Substitutions in an antibody against a DUF2384 domain-containing protein

The target is a bacterial DUF2384 domain-containing protein: MDFNPHIMRDIFDKAAALHNGDKDKASEWMTSPNADFNGYAPLNICKPYEGAVKVDQYLTHKLAQKNNR

The starting antibody Fv, numbered sequentially along each chain, is: VH: QVQLVQSGGEVKKPGASVKVSCKASGYTFTNSLISWVRQAPGQGLEWMGWIITNNGNTNYEQKFQGRVTMTTDTSTGTAYMELRSLTSDDTAVYYCARYLYFLIDGSLFLEDVVWGQGTTVTVSS VL: DIQLTQSPDSLAVSLGERATINCKSSQSLYSSKYGANRLAWYQQKPGQPPKLLIYWADIRDSGVPDRFSGSGSGTDFTLTISSLQAEDVAVYYCQQYNPDTWTFGGGTKVDIK

A model of the two together, with the target as the first chain:
Amino acid sequence: MDFNPHIMRDIFDKAAALHNGDKDKASEWMTSPNADFNGYAPLNICKPYEGAVKVDQYLTHKLAQKNNR
Amino acid sequence: QVQLVQSGGEVKKPGASVKVSCKASGYTFTNSLISWVRQAPGQGLEWMGWIITNNGNTNYEQKFQGRVTMTTDTSTGTAYMELRSLTSDDTAVYYCARYLYFLIDGSLFLEDVVWGQGTTVTVSS
Amino acid sequence: DIQLTQSPDSLAVSLGERATINCKSSQSLYSSKYGANRLAWYQQKPGQPPKLLIYWADIRDSGVPDRFSGSGSGTDFTLTISSLQAEDVAVYYCQQYNPDTWTFGGGTKVDIK
């Protein structure tokens, strides 16, 4: 089972929140190579459910940091 | 803000063609699926087809194959739907709708959709 | 091709009461690849374009009130409005979106009793 839609909905919402509600920037972030994911795009990490959980947790942490600033 | 603005209403005679435009703003046009849907007076929604803006790939409902052509102009951010050989049965409001297109193994996601205001096409003798 | 049959064609529900709309597909809409059903629900008010409410059978689109919920699997699907509001008077359509062809149901008109 690839790209579970429910956790992907949560991930996209968090990515959009990190980009001030800009869904196009969130989509770009999801598909761009990222050093925090060993040079893989976050979307590529999300294919198996356990990878999606890692990306979701990463975004939760980043949002907490943004809100504490 | 994402916005779709369609061309104005048209009155056509049977046998003519109509080309409806759908101009997009407020997003990256090449990351979209544009669906065309029509609605005859007092009737339900009827899917006509879609086009993927980043590669121009189309998929038409069988009833419209051979009569419909969907295209895009990425330089202006505009999608077009041309319907040929019109009959009175083609009298309808024609809508464009943008879906945030997201390629995962060639599959489509429906995560955000914006509709144009609709274009009334009337076909009468 | 896939046929979608909605029922009822129309219903009247008192303010604050539950509205239930059914959609039956001639073929399963389940995708084993994604573990979900390719079924969406739209709301359309007179003179307006449709508005997406639900996709993947049970995921609310952004900004859709919690009183809207989708359920079902395979061939049988339901849209529920848990507490009908005046602004919910509309026609509701189900839609299947398999990659080959998209299909809308015939619509269900919801009015206040």
């Amino acid at each position: 089972m690839d790209f579970n839609p429910h956790i992907m909905r949560d991930i996209f919402d968090k990515a959009a929140a990190l980009h001030n509600g800009d869904k196009d920037k969130a989509s770009e972030w999801m598909t761009s190579p990222n050093a925090d994911f060993n040079g893989y795009a976050p979307l590529n990490i999300c294919k198996p459910y356990e990878g999606a959980v890692k990306v979701d947790q990463y975004l939760t942490h980043k949002l907490a940091q943004k809100n504490n600033r | 803000q994402v916005q779709l603005v369609q061309s104005g209403g048209e009155v056509k005679k049977p046998g003519a063609s109509v080309k409806v435009s759908c101009k997009a703003s407020g997003y990256t046009f090449t990351n979209s699926l544009i669906s065309w849907v029509r609605q005859a007076p007092g009737q339900g929604l009827e899917w006509m087809g879609w086009i993927i803006t980043n590669n121009g790939n189309t998929n038409y409902e069988q009833k419209f194959q051979g009569r419909v052509t969907m295209t895009t102009d990425t330089s202006t951010g505009t999608a077009y739907m041309e319907l040929r050989s019109l009959t009175s049965d083609d009298t309808a409001v024609y809508y464009c709708a943008r879906y945030l297109y997201f390629l995962i193994d060639g599959s489509l996601f429906l995560e955000d959709v914006v509709w144009g205001q609709g274009t009334t096409v009337t076909v009468s003798s | 091709d896939i046929q979608l049959t909605q029922s009822p064609d129309s219903l009247a529900v008192s303010l604050g009461e539950r509205a239930t709309i059914n959609c039956k597909s001639s073929q399963s809409l389940y995708s084993s690849k994604y573990g979900a059903n390719r079924l969406a629900w739209y709301q359309q008010k007179p003179g307006q374009p449709p508005k997406l409410l639900i996709y993947w059978a049970d995921i609310r689109d952004s900004g859709v009130p919690d009183r809207f919920s989708g359920s079902g699997s395979g061939t049988d699907f339901t849209l529920t409005i848990s507490s009908l509001q005046a602004e919910d008077v509309a026609v509701y359509y189900c839609q299947q979106y398999n990659p080959d062809t998209w299909t809308f149901g015939g619509g269900t008109k919801v009015d206040i009793k």

All structures and binding effects described here come from computation rather than experiment.

The first trial combines heavy-chain L100->M, S107->F and D112->Y, all in CDR-H3, and is predicted to strengthen binding. M100 lies against the target's K23 and S27, where leucine only grazed D24. F107 reaches target F3, M8 and F12, whereas serine had no lasting contact. Y112 gives up a salt bridge to target K23 but still rests against it, and adds both packing on F12 and a hydrogen bond to its backbone. Covering more hydrophobic surface plausibly helps, though no single substitution can take the credit. All three enter the running best.

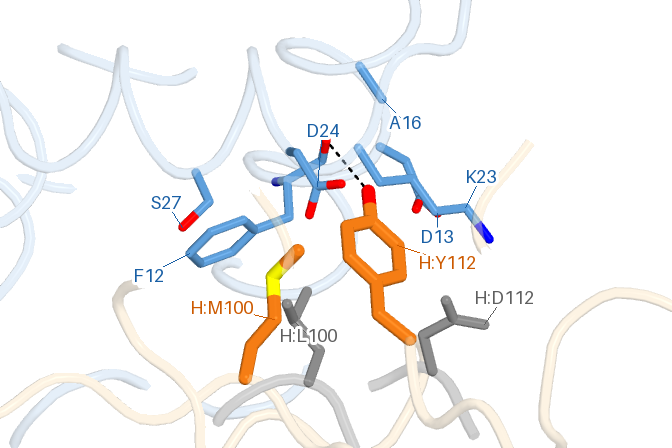
Heavy-chain D112->Y and L100->M near target F12, K23 and S27, with old side chains gray, new ones orange and target residues blue. The close-ups each come from a single predicted structure, whose polar contacts are dashed; only those that persist from model to model count as bonds in the text.

With heavy-chain I104->L and Y112->D and light-chain Y34->L, predicted affinity decreases sharply. L104 sits closer against target L43 and N44, but D112 trades its hold on F12 for the K23 salt bridge. In CDR-L1, L34 keeps target D2 and loses F3. Heavy-chain F102 also leaves F12. Uncovering both target phenylalanines may be the cost, and the running best stays as it is.

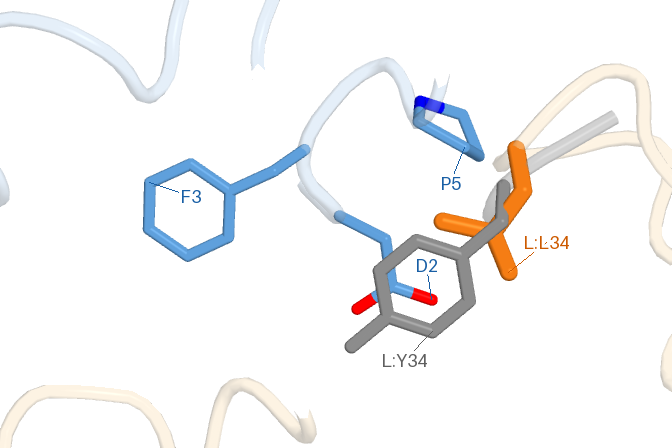
Light-chain Y34->L beside target D2, F3 and P5.

Heavy-chain I104->V with Y112->D leaves predicted affinity about the same. D112 again loses target F12, but V104 now packs against F3 and L43, and heavy-chain E111 forms a salt bridge with K23. These gains may offset the loss. Evidently Y112->D does not always bring a large penalty. Neither substitution is kept.

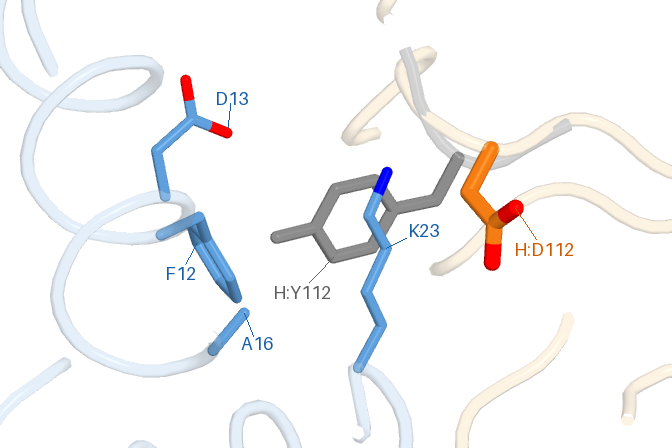
Heavy-chain Y112->D with target F12, D13, A16 and K23.

Light-chain I59->L, in CDR-L2, gives a better predicted binder. Isoleucine touches P5, H6 and R9 along a target helix, while leucine touches only P5 and H6 in this model. Moving the side chain's branch point may ease the fit, but the contacts do not explain the gain. L59 joins the running best.

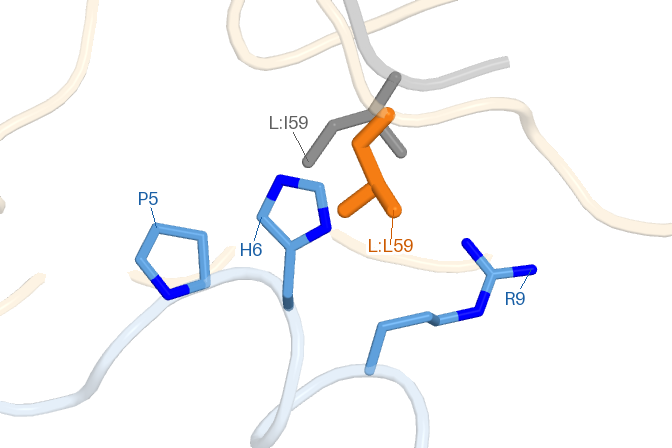
Light-chain I59->L next to target P5, H6 and R9.

Heavy-chain F109->I and Y112->I, together with light-chain K33->V, are predicted to weaken binding greatly. Both aromatic rings lay against target F12, and neither isoleucine keeps a stable contact. V33 makes a backbone hydrogen bond with target D2, which the lysine only brushed. The likely lesson is that hydrophobicity alone is insufficient, since short, branched side chains lack the rings' reach. The set is dropped.

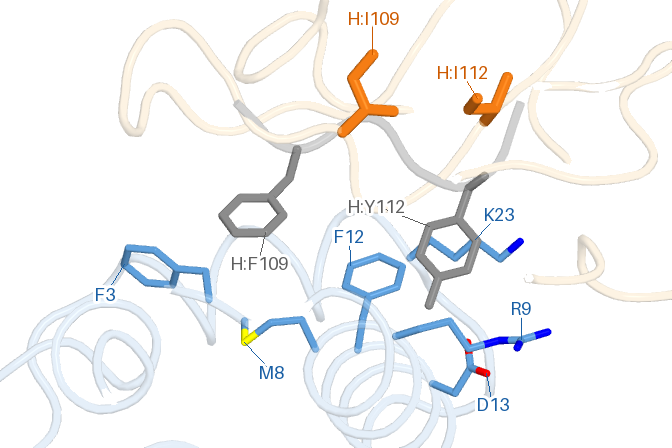
Heavy-chain Y112->I and F109->I around target R9, F12 and K23.

Light-chain Y30->V and Y34->V make little difference to predicted binding. Position 30 has no stable target contact with either residue. Y34 only skims the target's N-terminal residues in this comparison, and V34 settles against F3. Neither tyrosine appears essential, but the running best retains both.

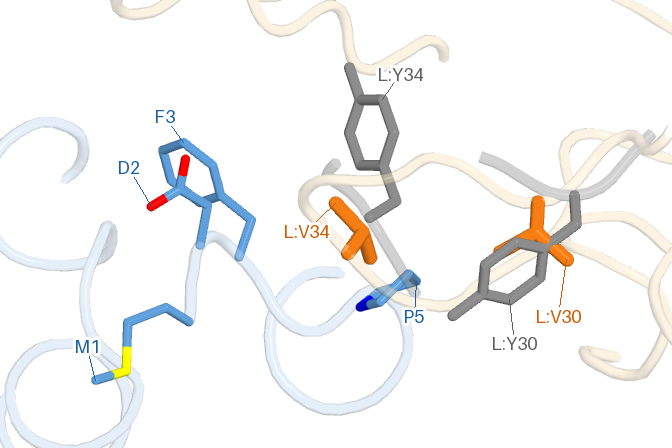
Light-chain Y34->V and Y30->V with target M1, D2, F3 and P5.

After heavy-chain N31->S, in CDR-H1, predicted affinity is essentially unchanged. Asparagine only just reaches target S27, and the shorter serine makes no lasting contact. There seems to be little to lose at this peripheral position, and N31 stays.

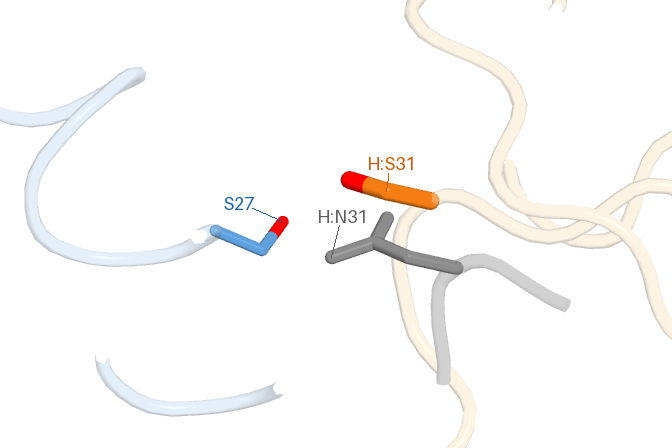
Heavy-chain N31->S near target S27.

Heavy-chain D105->Y is predicted to strengthen binding. Aspartate formed a salt bridge with target K47, whereas tyrosine lies against F3, L43 and N44. Nearby heavy-chain F107 also gains contact with L43. An exposed salt bridge often contributes little because water competes for both charges, so a ring covering nonpolar surface is plausibly worth more here. This substitution, tested alone, goes into the running best.

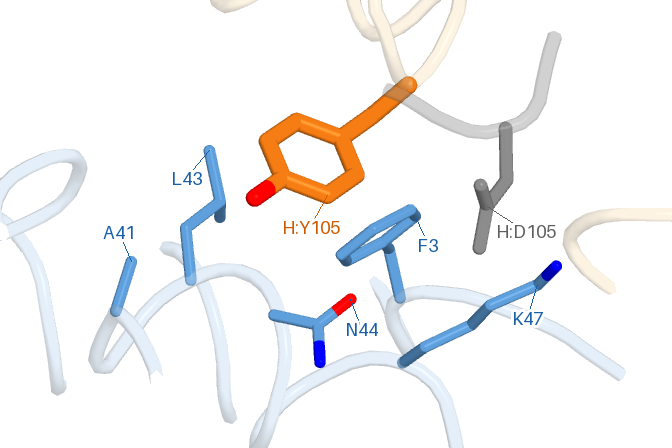
Heavy-chain D105->Y among target F3, L43, N44 and K47.

Light-chain Y55->H, in the framework beside CDR-L2, yields neither a better nor a poorer predicted binder. Histidine loses the tyrosine's packing against target R9, while heavy-chain E111 comes into contact with that arginine. The Y55 contact may be minor or readily replaced. The substitution is not carried forward.

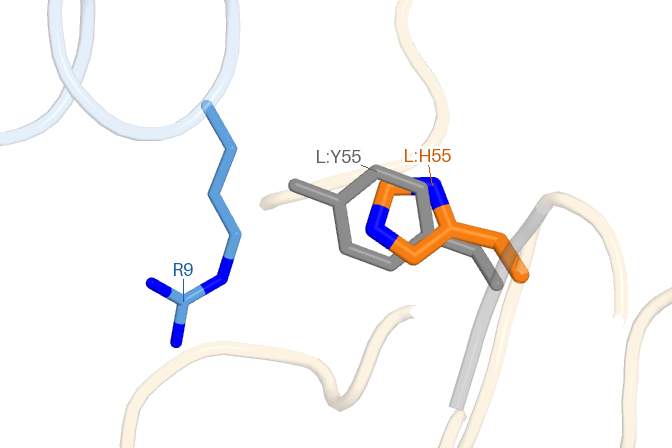
Light-chain Y55->H beside target R9.

Pairing heavy-chain F102->Y with light-chain Y34->L produces a much poorer predicted binder. Y102 keeps the phenylalanine's contacts with target F12, S27, T31 and L43 and adds a hydrogen bond to S27, while L34 still touches F3. Elsewhere, heavy-chain M100 loses S27, heavy-chain F107 loses L43, and light-chain K33 loses its backbone hydrogen bond to D2. The added hydroxyl may displace its neighbors, but L34 also appeared in an earlier steep predicted decline, so the cause is unresolved. Both are discarded.

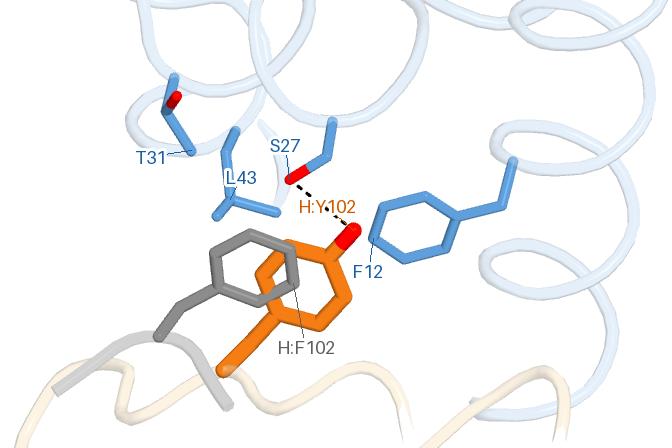
Heavy-chain F102->Y with target F12, S27, T31 and L43.

Predicted affinity holds steady with light-chain W56->F. Either ring in this CDR-L2 position rests against target P5. Proline packs well on aromatic faces, and the smaller ring seems to provide enough surface. The running best keeps W56.

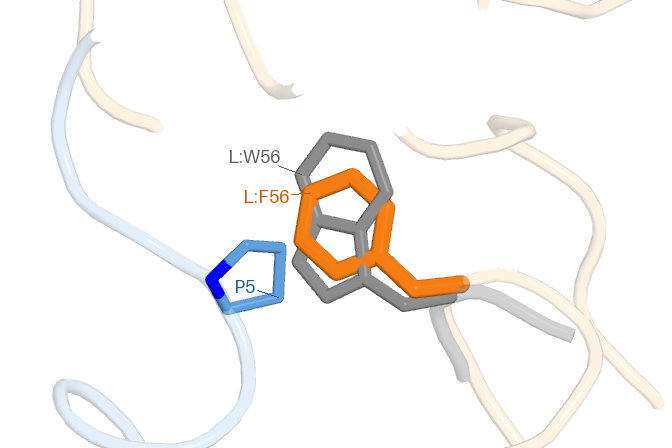
Light-chain W56->F next to target P5.

Light-chain Y34->Q has no appreciable effect on predicted binding. Glutamine exchanges packing on target F3 for contact with P5 and a hydrogen bond to the D2 backbone, while light-chain K33 stops packing against D2. Along with the valine result, this suggests that position 34 can meet the target's N-terminus in several ways. Y34 remains.

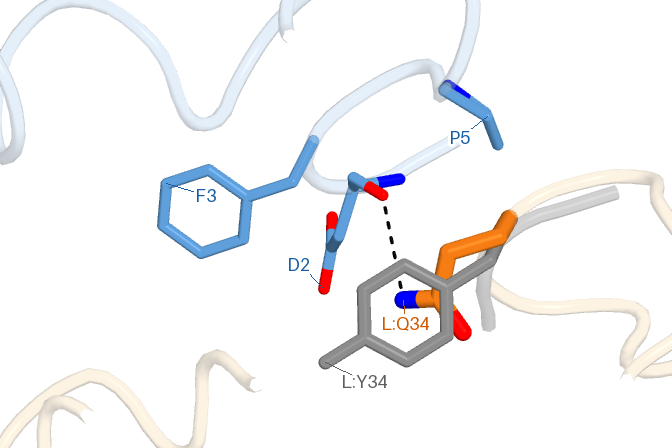
Light-chain Y34->Q beside target D2, F3 and P5.

The combination of heavy-chain R98->Q, F107->N and Y112->R is predicted to weaken binding severely. Q98 loses the salt bridge to target D24. N107 gives up the phenylalanine's contacts with F3, M8, F12 and L43. R112 forms its own salt bridge with D24 and still touches K23, but lets go of F12. A relocated charge pair probably cannot replace so much aromatic packing, although the individual costs are unknown. None is adopted.

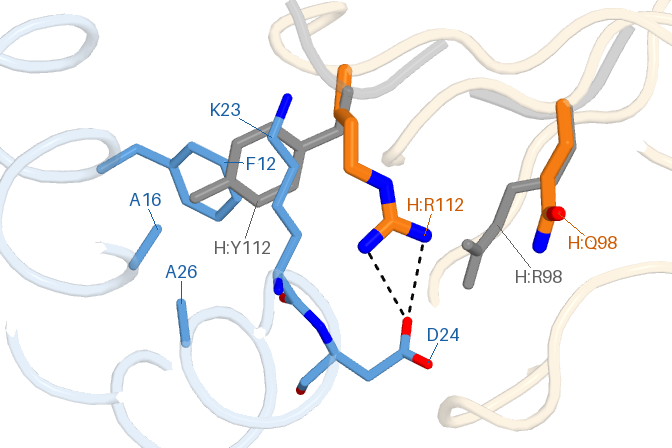
Heavy-chain Y112->R and R98->Q near target F12, K23 and D24.

Predicted affinity increases with heavy-chain M100->L and E111->S. Position 100 returns to its starting leucine and packs against target S27, as methionine did. E111 sat close to the like charge of target D13, whereas neutral serine only brushes D13 and K23. Heavy-chain Y112 gains contact with A26, and F107 loses F12. Relief of charge repulsion is a reasonable explanation, though the substitutions are not tested separately. Both become part of the running best.

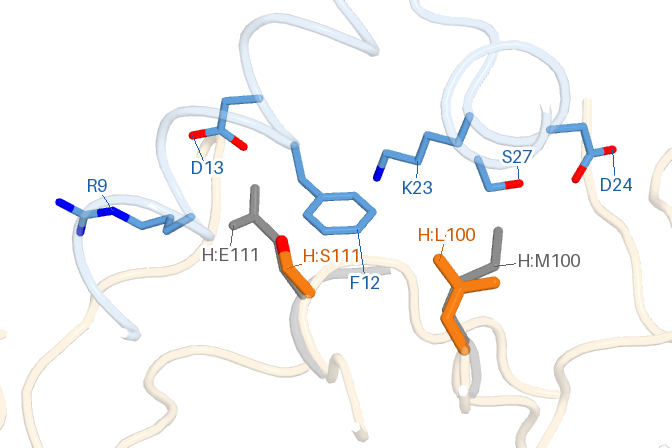
Heavy-chain M100->L and E111->S with target D13, K23 and S27.

Heavy-chain F109->R makes a poorer predicted binder. Phenylalanine lay against target R9 and F12, and arginine keeps only F12. Heavy-chain F102 also loses F12, heavy-chain F107 loses L43, and light-chain Y34 loses F3. A flexible, positive side chain near R9 probably suits this spot less than a ring does, and may unsettle the surrounding packing. F109 stays.

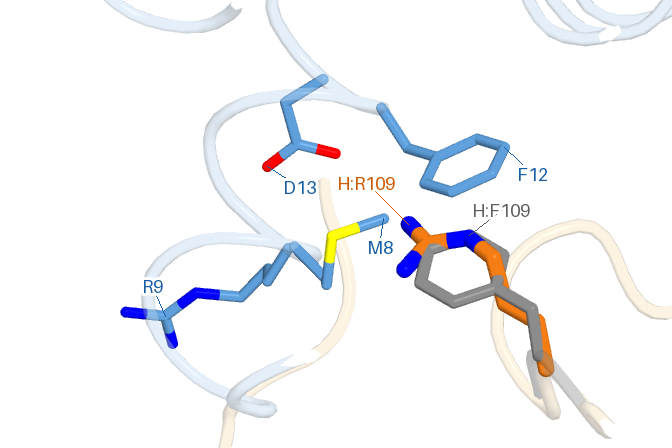
Heavy-chain F109->R among target M8, R9, F12 and D13.

Heavy-chain F102->D with light-chain K33->Y is predicted to weaken binding. Aspartate retains target L43 but loses F12 and T31, and heavy-chain Y105 slips off L43. Y33 preserves the backbone hydrogen bond and packing with target D2 and adds F3. Placing a small, charged residue on a largely nonpolar patch is the likelier problem, even though heavy-chain L100 and F107 now reach F12. The pair is set aside.

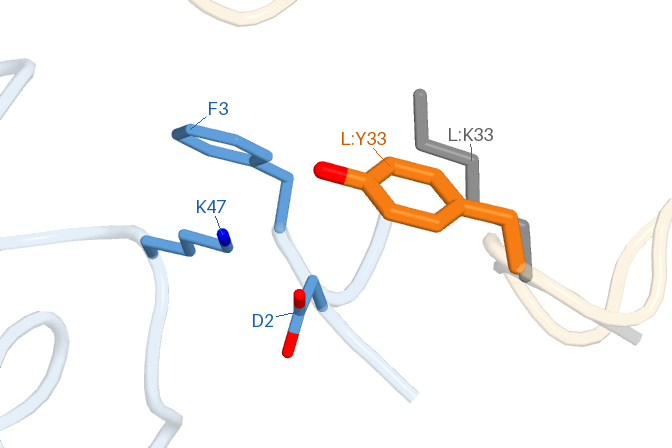
Light-chain K33->Y with target D2, F3 and K47.

With heavy-chain F109->Y, predicted affinity is roughly level. Tyrosine keeps target F12 but loses R9. Heavy-chain F107 regains F12, and heavy-chain R98 forms a salt bridge with D24. Compared with arginine, tyrosine may fare better because it preserves an uncharged aromatic ring. The running best is unchanged.

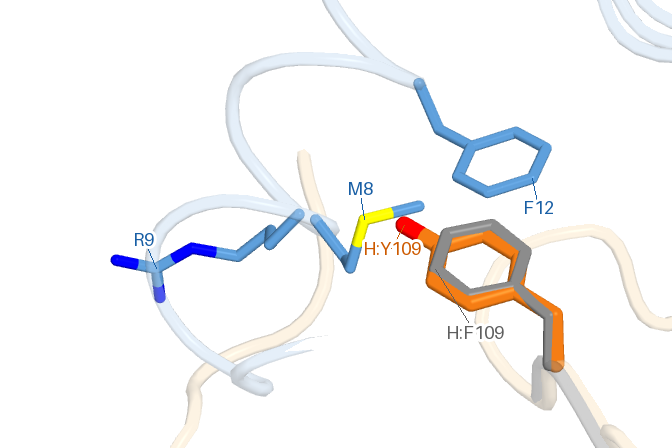
Heavy-chain F109->Y beside target M8, R9 and F12.

Heavy-chain Y105->D and light-chain L59->I restore two starting residues, and predicted affinity decreases. D105 recovers the salt bridge with target K47 and still touches F3, but loses L43 and N44, including a hydrogen bond to N44. It also lies near the like charge of D2. I59 touches P5, H6 and R9, just as leucine does in this comparison. The result agrees with the separate predicted gains from Y105 and L59, and both are retained.

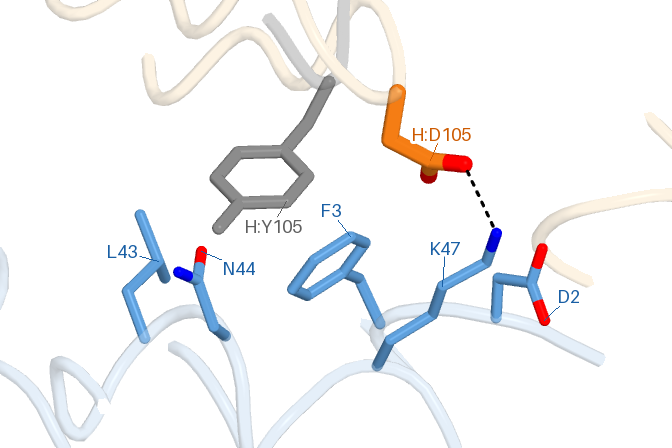
Heavy-chain Y105->D with target D2, F3, L43, N44 and K47.

The best design overall carries heavy-chain D105->Y, S107->F, E111->S and D112->Y, plus light-chain I59->L. It is a much better predicted binder than the starting antibody, and its interface is modelled with confidence.

Its sequence is: VH: QVQLVQSGGEVKKPGASVKVSCKASGYTFTNSLISWVRQAPGQGLEWMGWIITNNGNTNYEQKFQGRVTMTTDTSTGTAYMELRSLTSDDTAVYYCARYLYFLIYGFLFLSYVVWGQGTTVTVSS VL: DIQLTQSPDSLAVSLGERATINCKSSQSLYSSKYGANRLAWYQQKPGQPPKLLIYWADLRDSGVPDRFSGSGSGTDFTLTISSLQAEDVAVYYCQQYNPDTWTFGGGTKVDIK

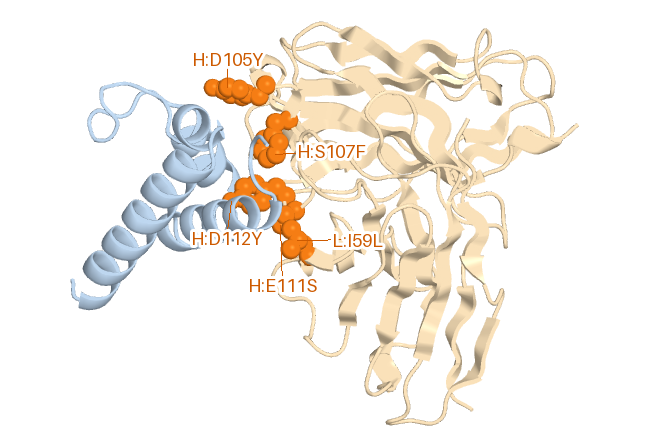
The whole final complex, with the target pale blue, the antibody pale orange and side chains that differ from the start shown as orange spheres.

On this target, the predictions favor aromatic side chains in CDR-H3 covering the hydrophobic surface of F3, M8, F12 and L43. Heavy-chain F102 lies on target F12, T31 and L43, and F107 on F3, M8 and L43. Heavy-chain Y105 covers F3 and L43 and hydrogen-bonds to N44. Phenylalanine or tyrosine serves at heavy-chain 109, against F12. Heavy-chain Y112 adds packing and a hydrogen bond to the F12 backbone, although one combination tolerates its loss. The support is most direct at positions 105 and 109, where substitutions were tested alone.

Around this core, the predictions favor leucine at heavy-chain 100 together with a small, neutral residue at 111, near target D13. On the light chain, they favor leucine at 59 against the target's P5, H6 and R9, and accept either tryptophan or phenylalanine at 56. Light-chain 30, 34 and 55 and heavy-chain 31 tolerate some change, though both designs with leucine at light-chain 34 are much poorer predicted binders.

The predictions generally disfavor replacing the CDR-H3 rings with charged or small side chains, especially several at once. Aspartate at heavy-chain 105 and arginine at 109 are the clearest choices to avoid, and tyrosine or aspartate at 102 calls for caution. An added salt bridge or hydrogen bond does not reliably raise predicted affinity when nearby packing is lost.